# Reshaping a minibinder against an iron–sulfur protein

The starting design was a 64-residue minibinder with three helices, set against an Fe-S-cluster-containing protein from Alphaproteobacteria. Its opening loop and first two helices made most of the contacts. Every structure and outcome here was computed rather than measured.

Target sequence: MMSLPPSCGSCTLCCTVMKVTMPSSVKPAHTACEHCTLAGCSIYADRPDVCAEFQCLWLATQQAPQFAMPSSFRPDRCGVLIDLNAAGTVLAHCAFPSSWKRQPIHGWLLGMAQRGHNVLLHSAHADLLLKADGSTQPLRCIGVDPVTKNRVYVPEAAA

Starting binder: QNIPDVSEEETNEWFDLVDELDARLEEKGYEPDEIDAIRSNLLRLAFVSFEEAMRTLKELIKEL

The binder's Val6, Thr11, Trp14, Phe15, Leu43 and Phe50 gathered around the target's Phe96. On helix 1, Glu8 and Asp16 formed salt bridges with target Lys101 and Arg102. On helix 2, Asp36 paired with target Arg74, while Phe47 rested against target Leu13, Thr16 and Ala95.

Each mutant was made from, and compared with, the best design so far, which we will call the parent.

## Mutant 1

Changing phenylalanine 15 to tyrosine and asparagine 41 to leucine sharply reduced predicted affinity. Phe15 had nestled against target Cys78, Gly79, Phe96 and Arg102, and Asn41 against target Leu38. An added hydroxyl may have been hard to bury, but the mutant could not be placed reliably. The parent stayed.

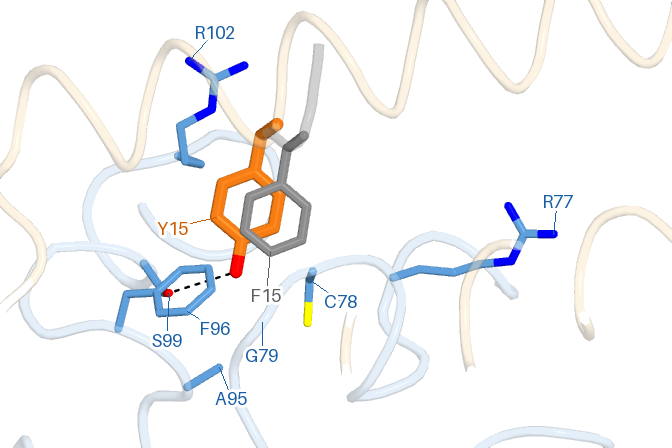
Phenylalanine 15 to tyrosine, with the old side chain gray, the new one orange, and target residues including Cys78, Phe96 and Arg102 blue. Only one of the repeated predictions is pictured each time, with dashes for its possible hydrogen bonds; the description keeps to bonds found in a majority of the models.

## Mutant 2

Asparagine 12 and aspartate 16 to tyrosine, with phenylalanines 47 and 50 to tryptophan: a far poorer binder than the parent, by prediction. No trustworthy complex emerged. Giving up the original polar contacts with target Arg102 could have been costly, as could the larger rings. None was kept.

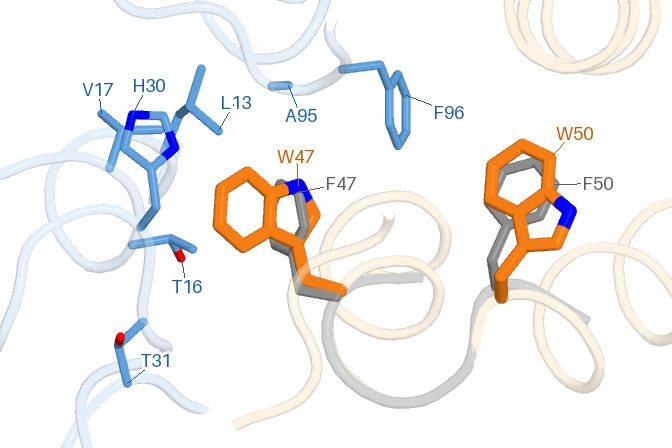
Phenylalanines 47 and 50 to tryptophan, near target Leu13, Thr16 and Phe96.

## Mutant 3

With aspartate 5 to asparagine and valine 6 to phenylalanine, modelled binding was impaired. Phe6 reached target Pro97 as well as Phe96, but position 5 lost its backbone hydrogen bond to target His125, and binder Ile3 left target Thr16 and His30. The bulky ring may have displaced the loop. Both substitutions were dropped.

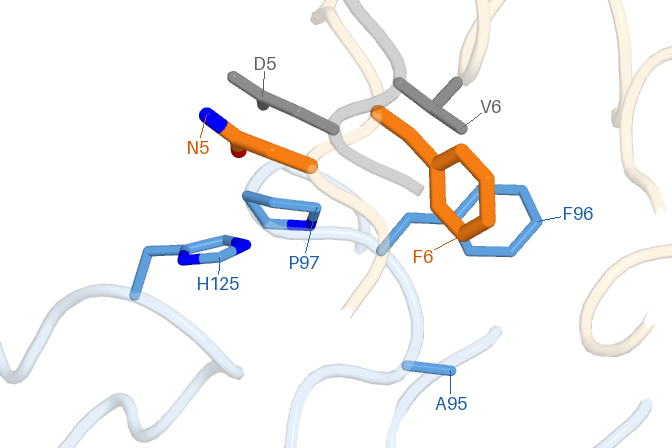
Valine 6 to phenylalanine and aspartate 5 to asparagine, near target Phe96, Pro97 and His125.

## Mutant 4

When the binder took on isoleucine 3 to tyrosine and arginine 39 to isoleucine, the predicted result was an improvement in binding. Tyr3 lay against target His30, Ala95 and Ala124 and hydrogen-bonded to the Ala95 backbone. Arg39 had sat close to target Arg74 and Arg77. Isoleucine kept the packing on Arg77 without the positive charge, and binder Asp19 gained a salt bridge to that arginine. Relieved repulsion, the new hydrogen bond, or both may have helped. This mutant became the parent.

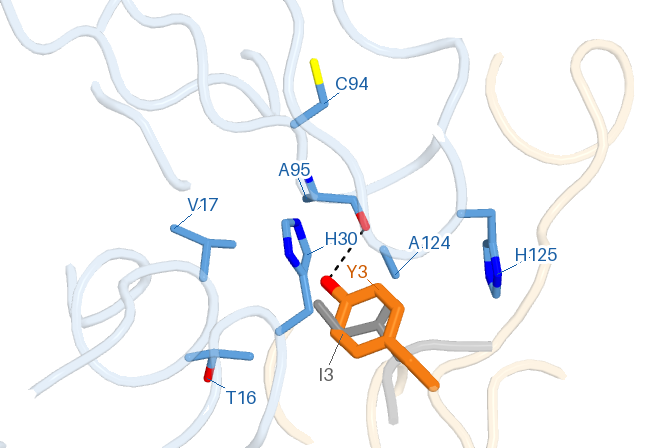
Isoleucine 3 to tyrosine, near target His30, Ala95 and Ala124.

## Mutant 5

Changing aspartate 5 to asparagine and serine 40 to asparagine was roughly neutral for predicted affinity. Position 5 still touched target His125. Asn40 added hydrogen bonds to target Asp76 and the Thr12 backbone, but binder Asp36 now sat near the like-charged Asp76, perhaps cancelling the benefit. The parent was retained.

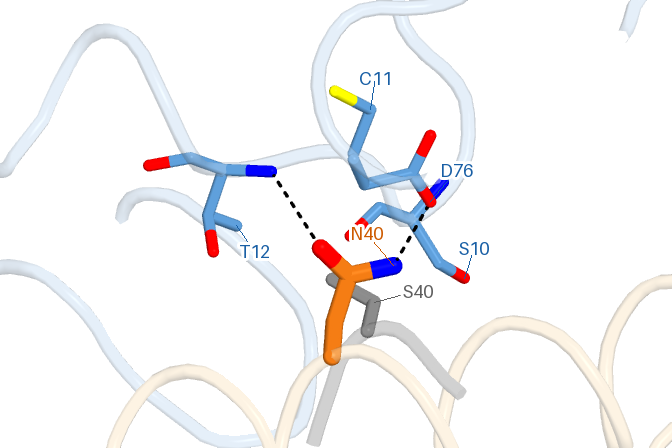
Serine 40 to asparagine, near target Ser10, Thr12 and Asp76.

## Mutant 6

Aspartate 16 to glutamate and phenylalanine 47 to tyrosine: a much weaker binder, as computed. Glu16 kept its charge but lost the bridge to target Arg102, suggesting that length mattered. Tyr47 hydrogen-bonded to the target's Ala95 backbone but gave up Leu13 and Phe96, trading hydrophobic contact for a polar one. Neither was kept.

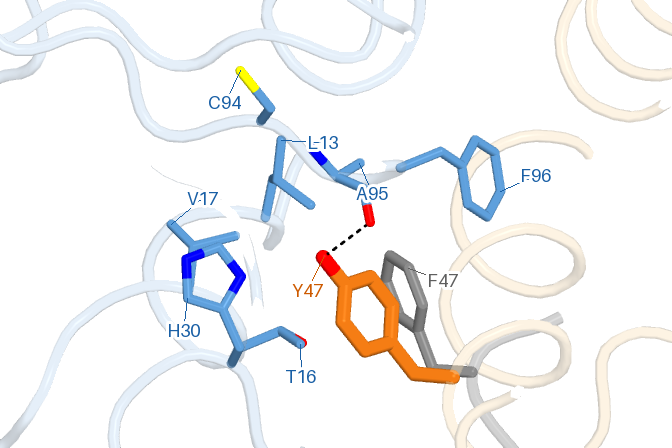
Phenylalanine 47 to tyrosine, near target Leu13, Ala95 and Phe96.

## Mutant 7

Under glutamate 8 to threonine, aspartate 36 to asparagine, asparagine 41 to alanine and phenylalanine 47 to methionine, predicted binding was severely impaired. Salt bridges to target Lys101 and Arg74 gave way to hydrogen bonds with Ser98 and Arg77. Ala41 scarcely reached target Leu38, and Met47 lost target Phe96. Any of these could have contributed, and the parent stood.

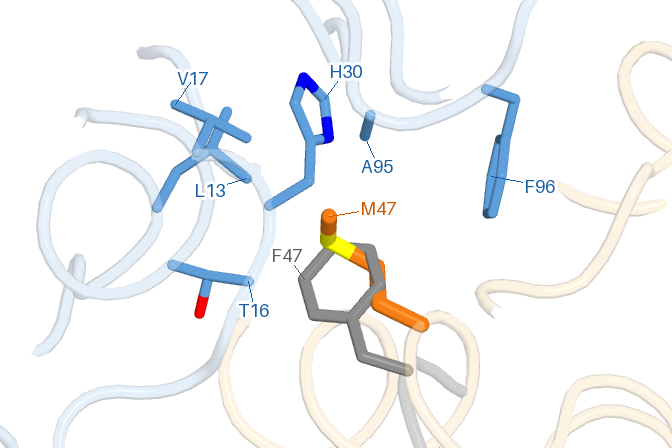
Phenylalanine 47 to methionine, near target Leu13, Val17 and Phe96.

## Mutant 8

Taking on glutamate 8 to lysine and aspartate 16 to asparagine brought a predicted loss of binding. Lys8 put a positive charge beside target Lys101, and Asn16 held target Arg102 by a hydrogen bond instead of a salt bridge. This basic patch seemed to prefer acidic partners, which the parent kept.

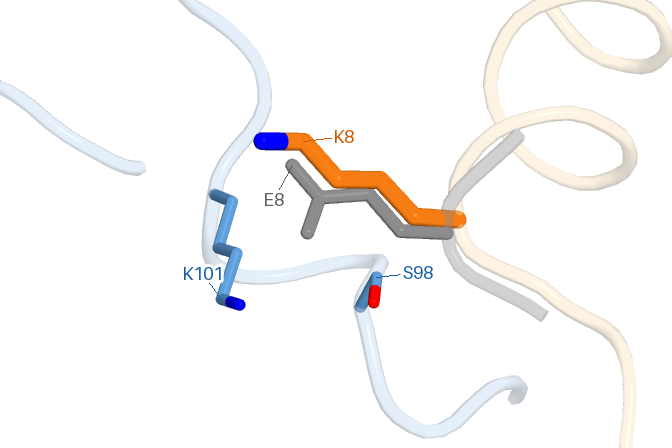
Glutamate 8 to lysine, near target Ser98 and Lys101.

## Mutant 9

Changing tyrosine 3 to tryptophan, valine 18 to isoleucine, and both arginine 44 and phenylalanine 50 to leucine greatly reduced computed affinity. Trp3 spread onto target Leu13 and Phe96, while binder Phe47 lost both, as though the rings competed. Leu44 lacked arginine's hydrogen bond to the target's Cys36 backbone, and neither Ile18 nor Leu50 made lasting contact. The mutant was set aside.

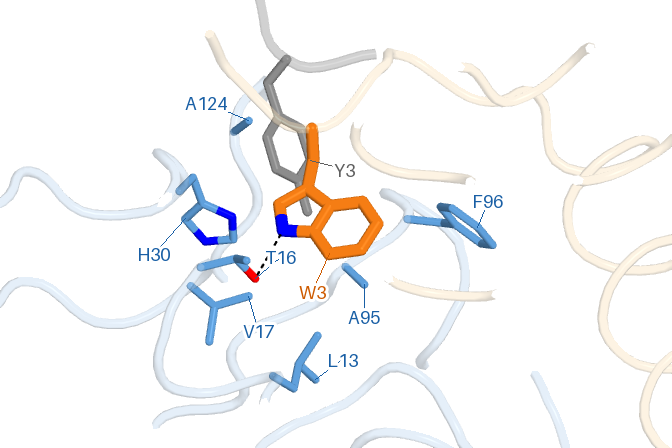
Tyrosine 3 to tryptophan, near target Leu13, His30 and Phe96.

## Mutant 10

Asparagine 12 to tyrosine, aspartates 16 and 36 to glutamate, and leucine 43 to phenylalanine: predicted to bind far less well than the parent. Glu36 kept the bridge to target Arg74, and Phe43 added target Leu13 and Ala95. However, positions 12 and 16 nearly let go of target Arg102, and a new bridge to it from binder Asp19 apparently did not compensate. Nothing was carried forward.

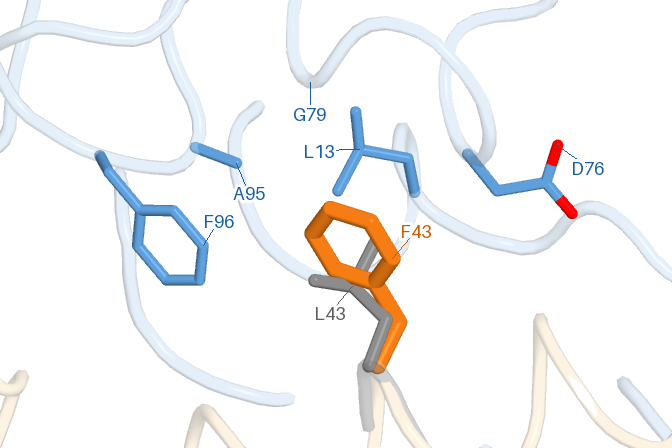
Leucine 43 to phenylalanine, near target Leu13, Asp76 and Phe96.

## Mutant 11

With proline 4 to serine, aspartate 5 to leucine, valine 6 to alanine and aspartate 36 to asparagine, modelled binding was improved. Asn36 exchanged the salt bridge with target Arg74 for hydrogen bonds to Arg77 and, through its backbone, Ser10. A neutral amide may suit a patch that also holds the target's acidic Asp76, although this substitution had not rescued mutant 7.

Leu5 and Ala6 still touched target His125 and Phe96, respectively. Binder positions 3 and 4 lost their hydrogen bonds, but Tyr3 reached target Phe96, and Thr11 and Ser40 gained bonds to target Ser98 and Ser10. No single substitution could take the credit, and all four passed into the new parent.

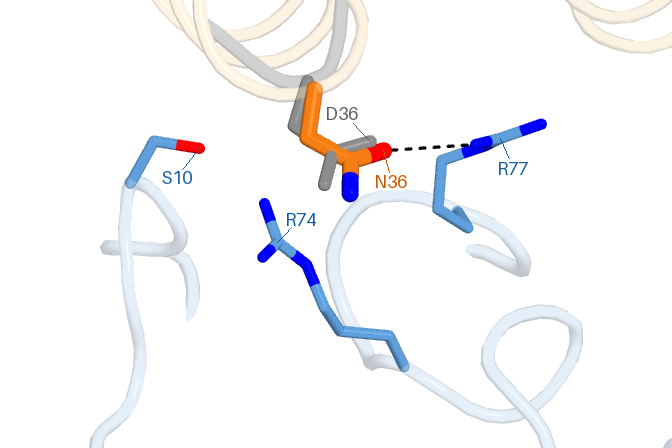
Aspartate 36 to asparagine, near target Ser10, Arg74 and Arg77.

## Mutant 12

When the binder took on alanine 6 to methionine and phenylalanine 47 to proline, the predicted result was a large loss of binding. Its placement became uncertain. Proline removed a ring that now lay on target Thr16, Thr31 and Ala32, and probably disturbed helix 2. The parent stayed.

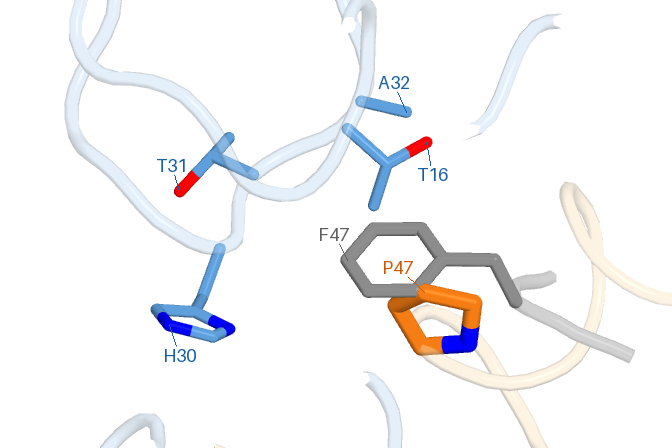
Phenylalanine 47 to proline, near target Thr16, Thr31 and Ala32.

## Mutant 13

Changing alanine 37 to lysine and phenylalanine 47 to leucine steeply lowered expected affinity. Lys37, like alanine, only grazed target Ser10. Leu47 lost target Thr31, while the binder's Asp19 lost its bridge to target Arg77, and Asn36 and Arg44 their hydrogen bonds to target Ser10. The binder may have shifted slightly. Both substitutions were discarded.

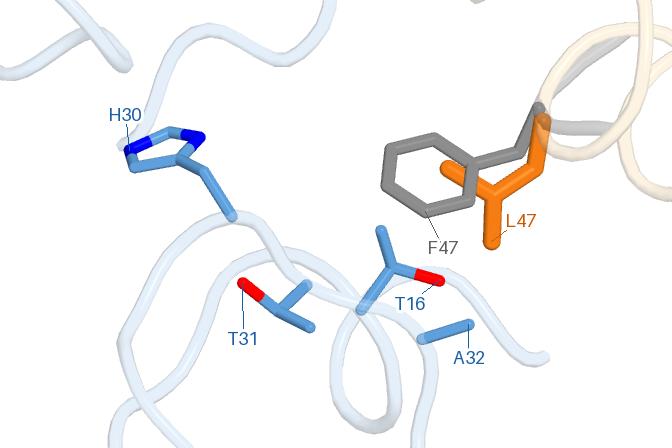
Phenylalanine 47 to leucine, near target Thr16, Thr31 and Ala32.

## Mutant 14

Glutamate 8 to lysine, asparagine 12 to aspartate, phenylalanine 15 to tyrosine and serine 40 to asparagine: a far poorer binder in the prediction. Without a dependable structure, we could only suspect repulsion from target Lys101 or, again, the hydroxyl at position 15. The parent was unchanged.

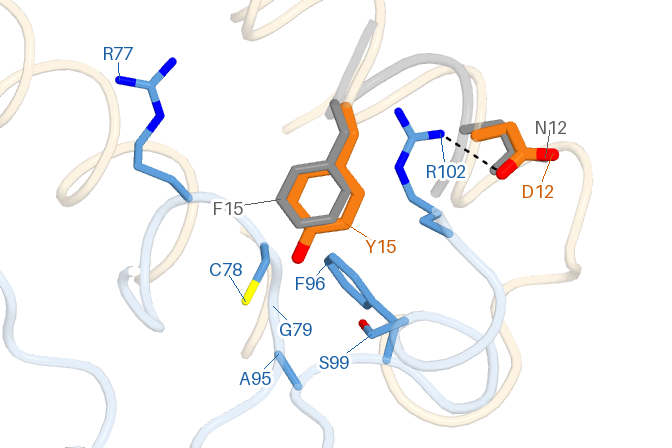
Phenylalanine 15 to tyrosine and asparagine 12 to aspartate, near target Cys78, Phe96 and Arg102.

## Mutant 15

Under aspartate 22 to proline and phenylalanine 47 to methionine, computed binding was badly impaired. No convincing arrangement emerged. Proline removed an acid that had paired with target Arg77 and may have bent helix 1, while methionine lacked the flat face of Phe47. Neither was adopted.

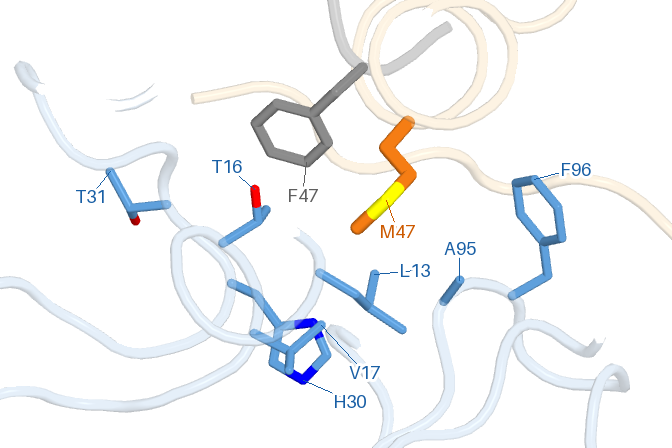
Phenylalanine 47 to methionine, near target Thr16, His30 and Thr31.

## Mutant 16

Taking on glutamate 8 to serine and leucine 45 to isoleucine brought a large predicted loss of binding. The complex was too uncertain to show why. Serine could not form the salt bridge with target Lys101, and isoleucine, branched near the backbone, may have suited the helix beside target Leu38 less well. The parent remained.

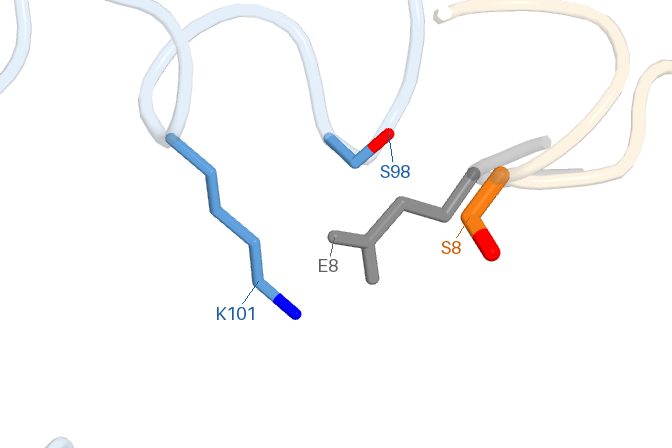
Glutamate 8 to serine, with the mutant overlaid on the parent's pose, near target Ser98 and Lys101.

## Mutant 17

Changing tyrosine 3 to aspartate, leucine 5 and threonine 11 to glutamate, and phenylalanine 47 to alanine greatly reduced predicted affinity. The binder had no reliable placement. Tyr3 and Thr11 had both touched target Phe96, where charges would probably be costly to bury, and Ala47 offered little packing surface. This mutant was dropped.

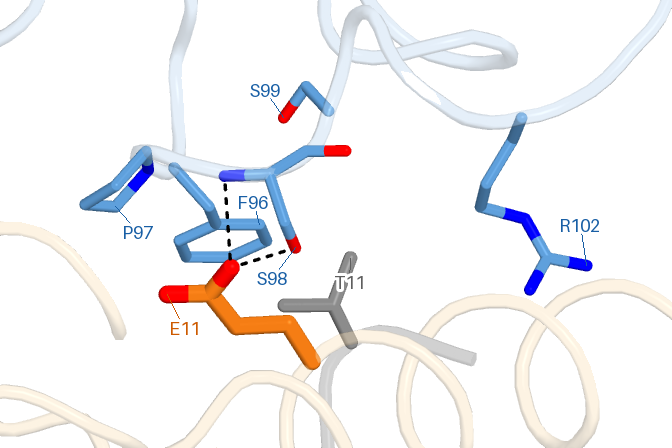
Threonine 11 to glutamate, near target Phe96, Ser98 and Ser99.

## What the predictions favored

The best design was mutant 11, predicted to bind far better than the start, with a confidently modelled interface. It carried Tyr3 and Ile39 from mutant 4, plus Ser4, Leu5, Ala6 and Asn36.

Final binder: QNYSLASEEETNEWFDLVDELDARLEEKGYEPDEINAIISNLLRLAFVSFEEAMRTLKELIKEL

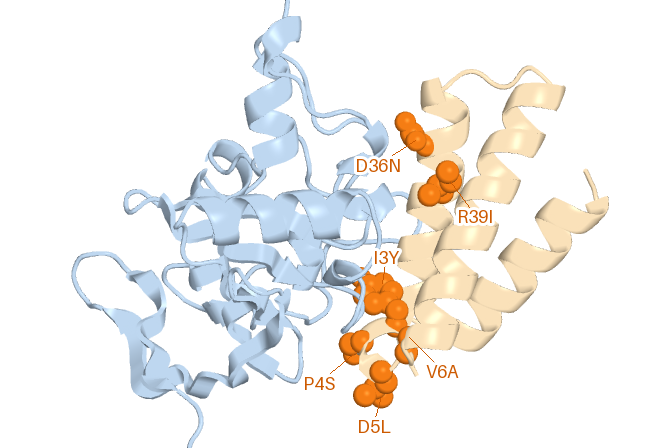
The final complex, with the target pale blue, the binder pale orange, and side chains that differ from the start as orange spheres.

Substitutions always came in groups, so the lessons about single positions are inferences. The predictions favored a largely hydrophobic collar around target Phe96, built from binder Tyr3, Ala6, Thr11, Trp14, Phe15, Leu43 and Phe50. They also favored phenylalanine at binder position 47, where every replacement belonged to a far poorer mutant.

On helix 1, they favored acids facing the target's bases: Glu8 for Lys101, Asp16 (beside neutral Asn12) for Arg102, and Asp19 and Asp22 for Arg77. On helix 2, they favored uncharged Asn36 and Ile39 beside the target's arginines, with Ser40, Asn41 and Arg44 supplying hydrogen bonds.

The things to avoid, by these predictions, were positive charge facing the target's basic residues, acids around its Phe96, and, in the binder, prolines within helices, tyrosine at position 15 and longer side chains at position 16.